# Substitutions in a minibinder against a Dendrobium HMA domain protein

The target is an HMA domain-containing protein from Dendrobium: MKQKITIKVQTNCDKGLIRNTMHSISSFKGVESIAVEGEDKDHFIIIGDGIDLIKLTKSLRKKFGHADILTVEPIMNQNDEISALMNDEENLENGF

The starting binder is a helical miniprotein of 84 residues: QSAARELNTIYAALLQIFLDLIDDEDDDEEIEKFVNMAQSAVEEIMKFFRGRALEISADDFYEGYKNDPAAFFEYLAELRIRAS

Co-folded model of the target and the binder:
Amino acid sequence: MKQKITIKVQTNCDKGLIRNTMHSISSFKGVESIAVEGEDKDHFIIIGDGIDLIKLTKSLRKKFGHADILTVEPIMNQNDEISALMNDEENLENGF
Amino acid sequence: QSAARELNTIYAALLQIFLDLIDDEDDDEEIEKFVNMAQSAVEEIMKFFRGRALEISADDFYEGYKNDPAAFFEYLAELRIRAS
């Protein structure tokens, strides 16, 4: 089942760290898309299927010192491809 | 309405609890073993909460664990028995 996961990290607005972290998350098995939201760019929005959320979030804690899983929402629309709804909207606002 | 949102919040809280339990472990092999067990436990607990009226928020759920972990897991075991 596809899921939309929101993870909040402690960041100091380090764009290099955020970019490196997005690359690391995208290499996890099952991750299909990733976006960064929030005023401080401290919310990671991850969409995928079969993602190891504990291992993923622990890896984020190593990078940022703190990471919390805020929400995990199942994607219930059978016609919704994760790339069709979320990726077209934007991964970083500036184009991926 | 809010019941589906509360279920999702409880699920996130359970993952957060297990994440806290393994937070000190740095060995990828041990983390992998723990994660496999944790995923199974979370699914079992979520089967219990699915379809039930929820009167507890995720904050109360996680706080219950932090305040008295033994009582929290005893509570989960009791809920699991009632679900079967």

The site spans a target helix, which carries the hydrophobic Leu53 and Ile54 and the basic Lys55, Lys58 and Arg61, and a strand beginning at Asp68. The binder's first helix lies across both, with Leu15 and Leu19 against target Ile54, while its second helix reaches target Asp52 and Lys55. All structures and binding effects described here are computed, and none is measured.

## Variant 1

Leu15→Val/Ile22→Met/Glu32→Ser is expected to reduce affinity sharply, and no reliable complex emerges. In the starting binder, Leu15 rests against target Leu53, Ile54 and Ile69, the Ile22 backbone hydrogen-bonds to target Lys58, and Glu32 pairs with target Lys55. Valine may be too short for that hydrophobic patch, but the substitutions cannot be judged separately.

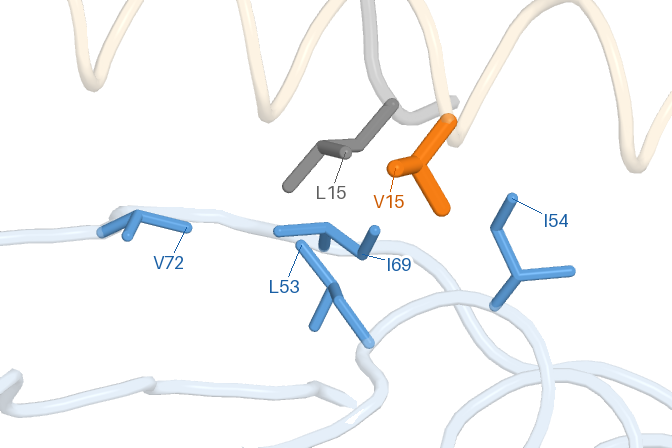
Leu15→Val beside target Leu53, Ile54, Ile69 and Val72, with the old side chain gray, the new one orange and the target's residues blue. Throughout, dashed lines are the polar contacts of just the one model drawn; the text follows the consensus of the predictions, so the two can differ.

## Variant 2

With Leu19→Val, predicted affinity rises. In the first helix, valine keeps leucine's contacts with target Ile54, Thr57 and Arg61 and gives up target Lys58, while binder Val35 now meets target Lys55. The shorter side chain may let the helices settle closer. This becomes the best design so far.

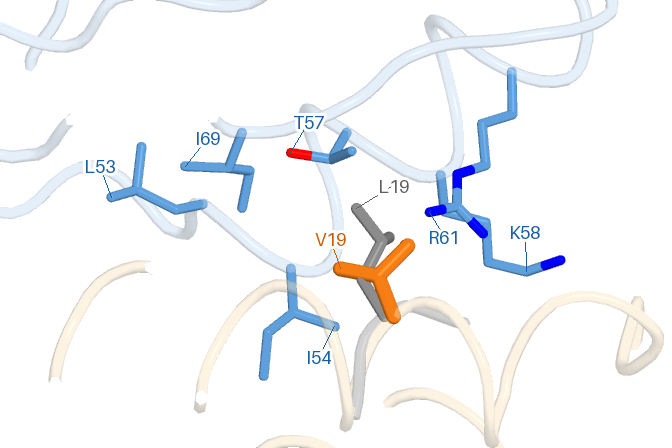
Leu19→Val near target Ile54, Thr57, Lys58 and Arg61, with the old binder laid onto the new pose.

## Variant 3

Leu15→Ala/Phe18→Ile/Arg50→His is strongly disfavored by the calculation. Ala15 retains target Leu53 but loses Ile54, which Ile18 now contacts, and His50 has no lasting partner. The binder shifts, losing the backbone hydrogen bonds from its residues 22 and 23 to target Lys58. An underfilled patch at position 15 is a plausible cause, though not an isolated one.

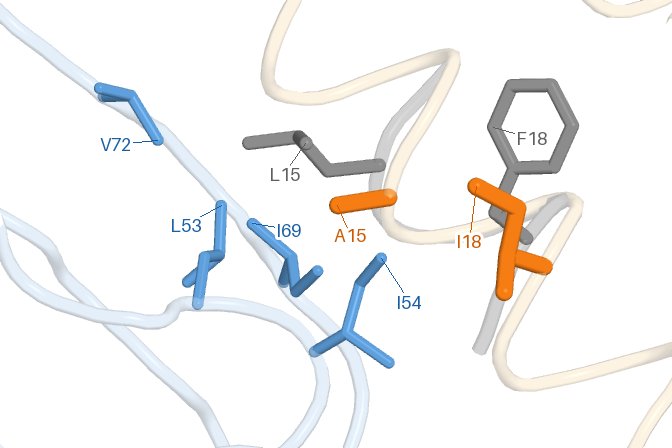
Leu15→Ala and Phe18→Ile with target Leu53, Ile54, Ile69 and Val72.

## Variant 4

Phe18→Val is expected to hurt binding. Valine makes fuller contact with target Ile54, which the ring only grazed, but binder Asp26 loses its salt bridge to target Lys62 and binder Val35 leaves target Lys55. The ring may help hold the binder's helices in position.

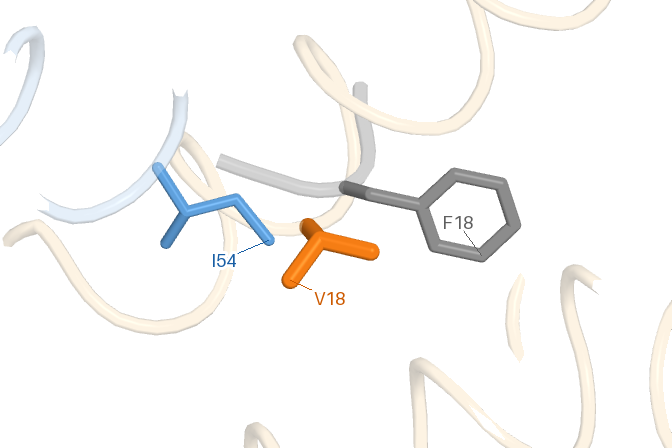
Phe18→Val beside target Ile54.

## Variant 5

Val42→Ala leaves predicted affinity essentially unchanged, and is not kept. Neither side chain at this second-helix position engages the target consistently, and binder Asn8 and Ala12 merely adjust their contacts along the target strand.

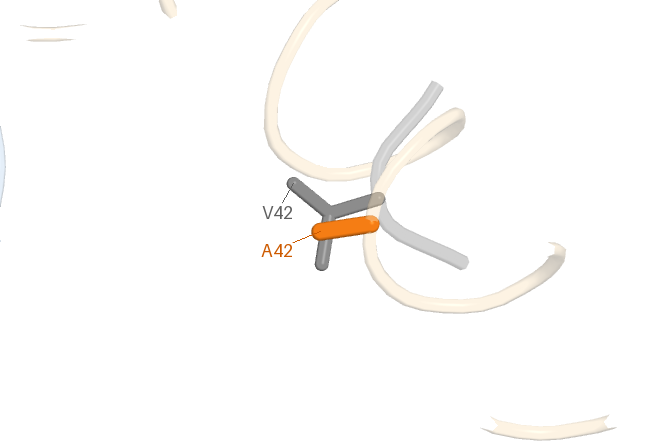
Val42→Ala, with no target residue close enough to draw.

## Variant 6

For Ala4→Glu/Tyr11→Arg/Glu32→Tyr, predicted affinity falls steeply, with no trustworthy pose. Binder Ala4 had no steady partner, Tyr11 lay against target Val72, and Glu32 formed a salt bridge with target Lys55. Tyrosine cannot replace that charge pair, although Arg11 could equally be responsible.

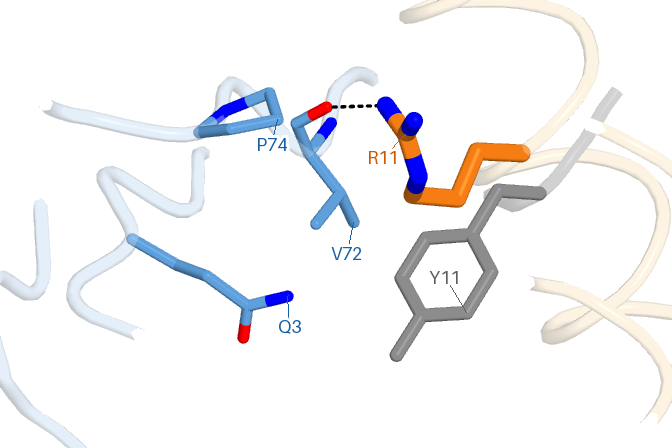
Tyr11→Arg near target Gln3, Val72 and Pro74.

## Variant 7

Ala38→Ile is expected to hurt badly, and by itself it leaves the binder without a convincing placement. The alanine, in the second helix, just reaches target Ile54. There is probably no room for a larger, branched side chain, either against the target or within the binder.

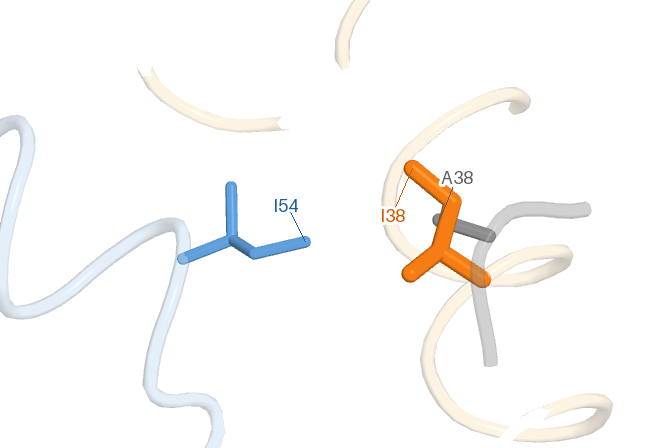
Ala38→Ile next to target Ile54.

## Variant 8

The calculation disfavors Asp26→Tyr. This loop aspartate pairs with target Lys62, whereas tyrosine finds no stable partner. Nearby, binder Asp24 gains a salt bridge to target Lys58, but the backbone bonds from residues 22 and 23 to that lysine disappear, as does the pairing of binder Asp23 with target Arg61. The acid seems to help position the loop.

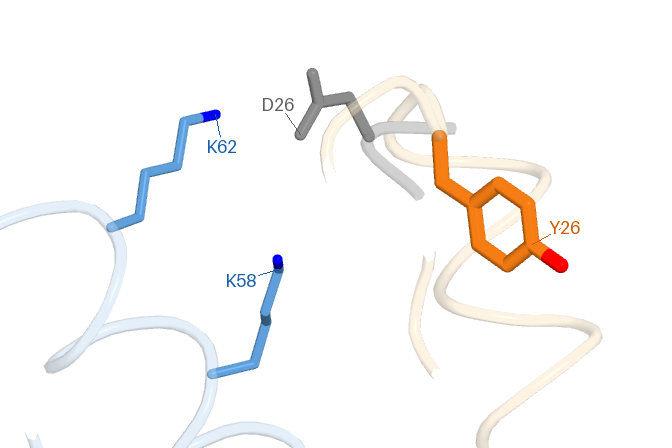
Asp26→Tyr with target Lys58 and Lys62.

## Variant 9

Predicted affinity falls with Gln16→Leu/Glu32→Ser/Tyr62→Leu. Leu16 touches target Asp68 and Ile69 but cannot make glutamine's hydrogen bonds to the Asp68 side chain and Ile69 backbone. Ser32 trades the salt bridge with target Lys55 for a hydrogen bond, and binder position 62 stays off the interface. Contacts around target Lys58 and Arg61 rearrange as in variant 8, so several polar losses may contribute.

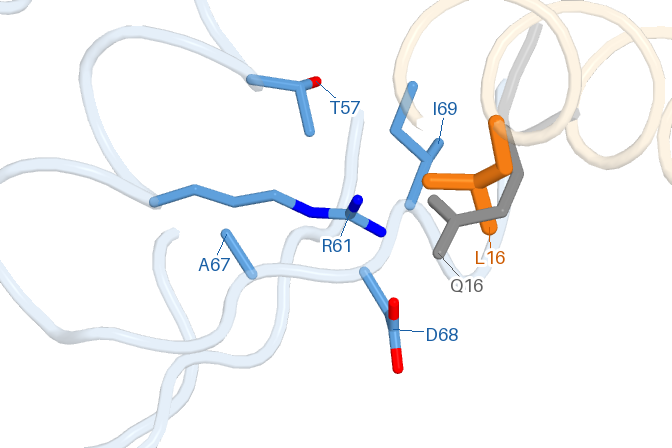
Gln16→Leu near target Arg61, Asp68 and Ile69.

## Variant 10

Val19→Leu/Asp20→Glu/Asp24→Glu/Glu25→Asp is expected to reduce affinity greatly, and yields no dependable complex. Binder Asp20 had paired with target Arg61, while Asp24 and the Glu25 backbone met target Lys58. Every charge is conserved, and the starting design docked with Leu19, so the reach of these acids may matter, though no single cause stands out.

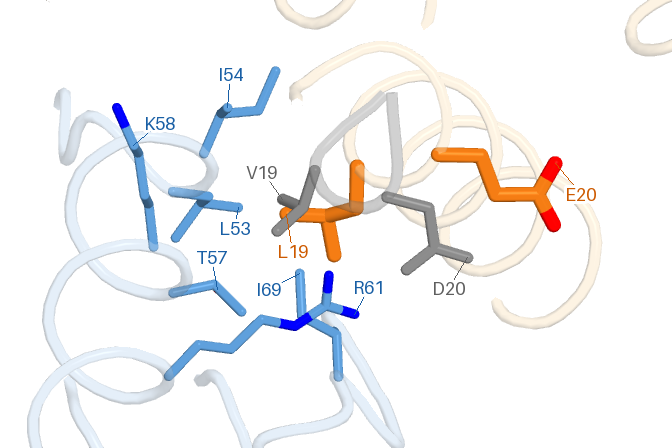
Val19→Leu and Asp20→Glu facing target Ile54, Thr57, Lys58 and Arg61.

## Variant 11

Ala4→Arg makes no appreciable difference to predicted affinity and is set aside. Near the start of the first helix, even this long, charged side chain finds no persistent target contact.

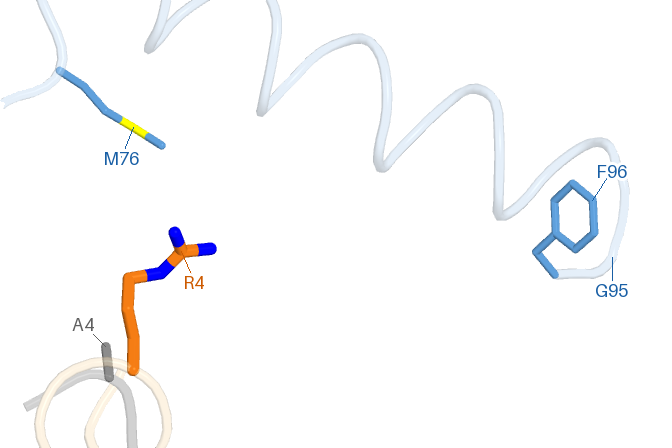
Ala4→Arg with target Met76, Gly95 and Phe96.

## Variant 12

Ala4→Gln/Leu15→Asp/Gln16→Arg/Arg50→Gln is heavily disfavored by the calculation, which cannot place the binder with confidence. Binder positions 4 and 50 had little contact, whereas Gln16 hydrogen-bonded to the target strand and Leu15 covered target Leu53 and Ile54. Burying a carboxylate there should be costly, making Asp15 the likeliest culprit.

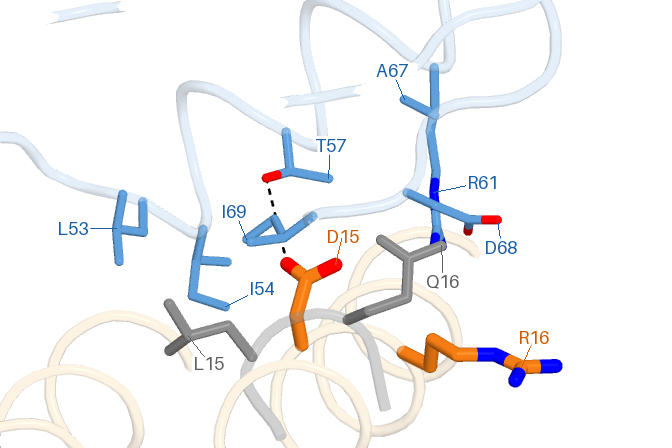
Leu15→Asp and Gln16→Arg near target Leu53, Ile54, Arg61, Asp68 and Ile69.

## Variant 13

With Ala12→Gly, predicted affinity holds about level. Alanine sits against target Thr71 and Val72, while glycine only brushes the strand. The methyl group apparently contributes little, and the best design so far keeps it.

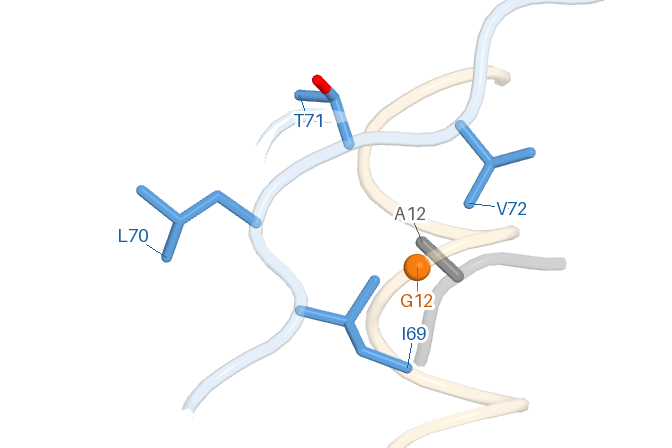
Ala12→Gly along target Ile69, Leu70, Thr71 and Val72.

## Variant 14

Ala3→Pro/Tyr11→Glu/Gln16→Asn/Asp23→Glu is expected to enhance affinity. Pro3 stays clear of the target, and Glu11 takes over tyrosine's contact with target Val72. Asn16 loses the hydrogen bond to target Asp68 but keeps the one to the Ile69 backbone, and Glu23 preserves the bonds to target Lys58 and Arg61.

Binder Ile22 loses its backbone bond to target Lys58, but binder Asn8 gains a backbone-to-backbone hydrogen bond with target Val72. A closer fit along the strand may explain the gain, which belongs to the set as a whole. All four are carried forward.

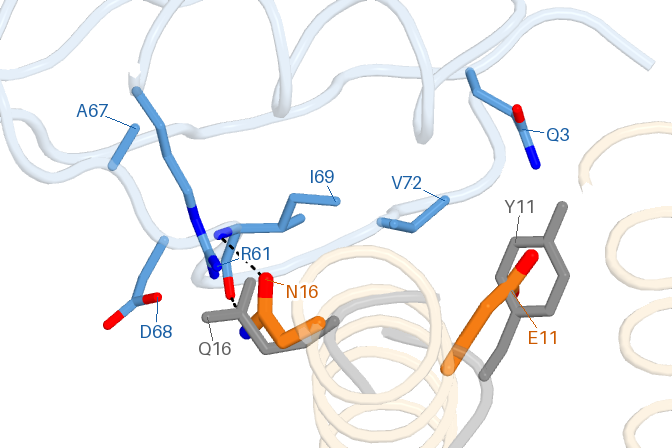
Gln16→Asn and Tyr11→Glu near target Asp68, Ile69 and Val72.

## Variant 15

Phe18→Tyr lowers predicted affinity. Both rings contact target Ile54, but with tyrosine the binder moves, and its Asn8 exchanges the backbone-to-backbone bond with target Val72 for a different hydrogen bond and loses its packing there. Taken with Phe18→Val, this suggests that position 18 needs a close match in shape.

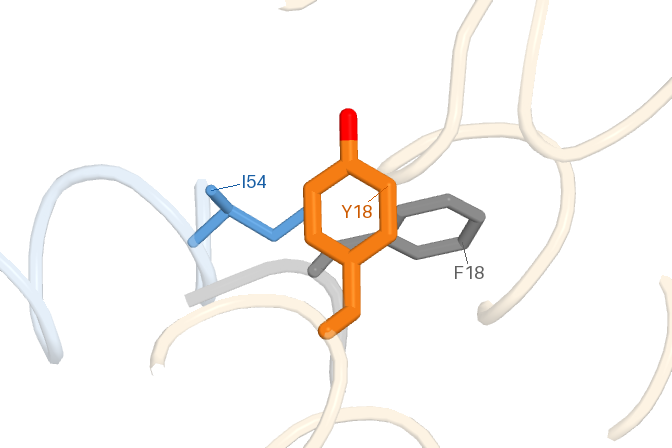
Phe18→Tyr beside target Ile54.

## Variant 16

Asp68→Gly, in a binder loop, is favored by the calculation and joins the best design so far. Neither residue has a steady target partner, so the contacts do not explain the gain.

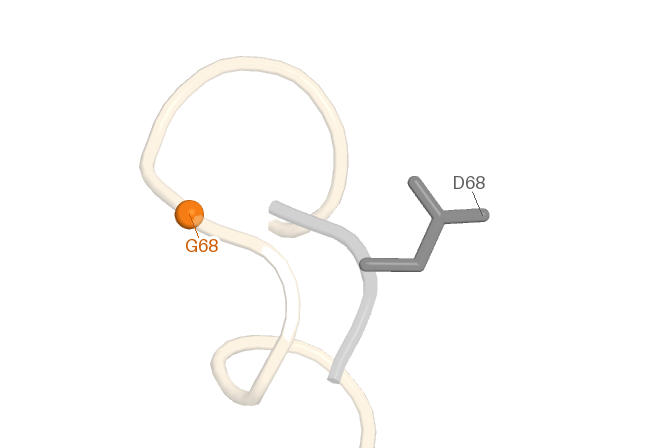
Binder Asp68→Gly, with the old binder laid onto the new pose and no target residue close enough to draw.

## Variant 17

Gln39→Met is expected neither to help nor to hurt, and is not retained. In the second helix, glutamine only skims target Asp52, whereas methionine reaches target Ile54. Added hydrophobic contact alone seems insufficient here.

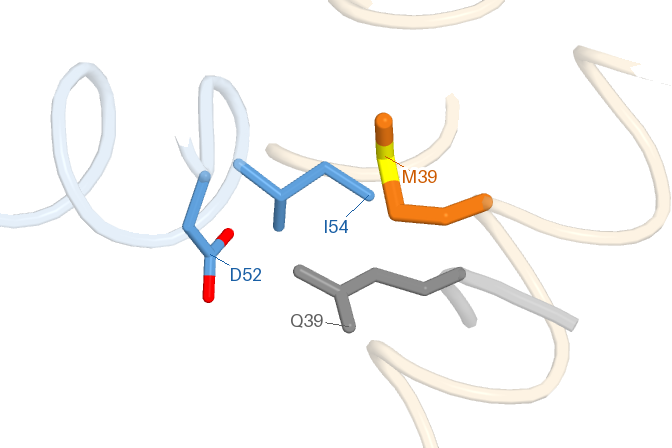
Gln39→Met with target Asp52 and Ile54.

## Variant 18

Predicted affinity rises for Arg5→Glu/Ile22→Val/Gln39→His. Position 5 remains away from the target, and Val22 lies against target Lys58 as isoleucine did. His39 contacts target Ile54 and Asp52 and hydrogen-bonds to the latter, a bond methionine did not offer. That is an attractive explanation, though histidine is not tested alone. All three are kept.

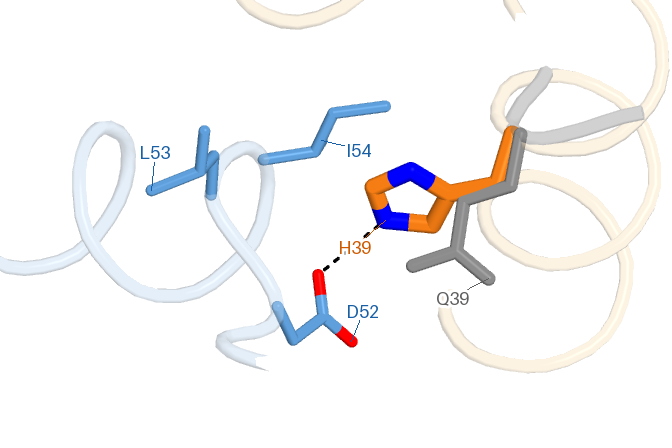
Gln39→His with target Asp52, Leu53 and Ile54.

## Variant 19

Asn16→Asp/Glu30→Lys/Val35→Ala/His39→Lys brings a large fall in predicted affinity. Asp16 keeps the bond to the target Ile69 backbone and pairs with target Arg61, but sits near the like-charged target Asp68. Ala35 loses target Lys55, Lys39 gives up histidine's hydrogen bond and its contact with target Ile54, and Lys30 has no partner. Repulsion and thinner packing probably both contribute.

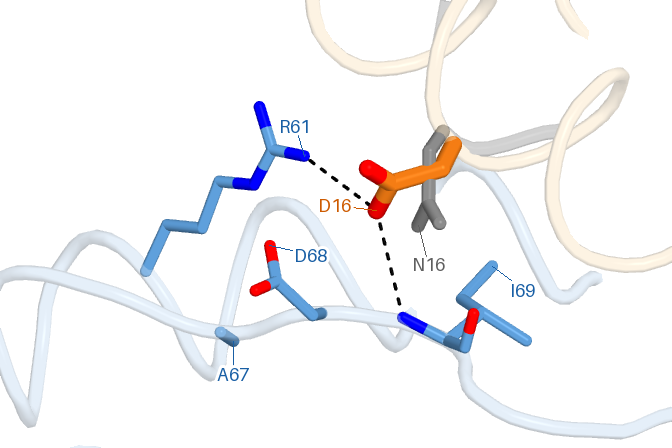
Asn16→Asp near target Arg61, Ala67, Asp68 and Ile69.

## The best design and what the target wants

Variant 18 is the best overall, with a confidently modelled interface and much higher predicted affinity than the start. It carries Ala3→Pro/Arg5→Glu/Tyr11→Glu/Gln16→Asn/Leu19→Val/Ile22→Val/Asp23→Glu/Gln39→His/Asp68→Gly.

Its sequence is: QSPAEELNTIEAALLNIFVDLVEDEDDDEEIEKFVNMAHSAVEEIMKFFRGRALEISADDFYEGYKNGPAAFFEYLAELRIRAS

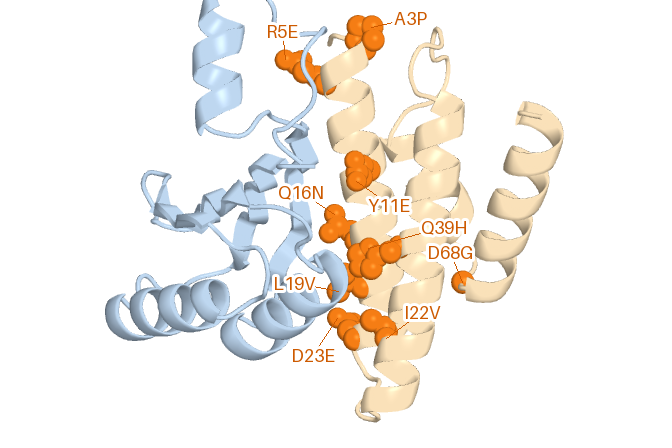
The whole final complex, with the target pale blue, the binder pale orange and side chains that differ from the start as orange spheres.

The predictions favor a closely fitted hydrophobic center around target Leu53, Ile54 and Ile69, built from binder Leu15, Phe18, Val19 and Val35, with a small residue at 38. At its edge, the favored design uses His39 to reach both target Ile54 and Asp52. Along the target strand, it has a neutral amide at 16 bonding to the Ile69 backbone, and the Asn8 backbone bonding to Val72. The basic target helix is matched by binder acids, with Asp20 and Glu23 at Arg61 and Glu32 at Lys55, while the Glu25 backbone holds target Lys58.

The calculations argue against added bulk at 38, valine or tyrosine at 18, and tyrosine in place of Asp26. On the weaker evidence of combined substitutions, they also discourage shrinking or charging Leu15, putting a charged or hydrophobic residue at 16, removing the acid at 32, and changing several acid lengths together between positions 20 and 25.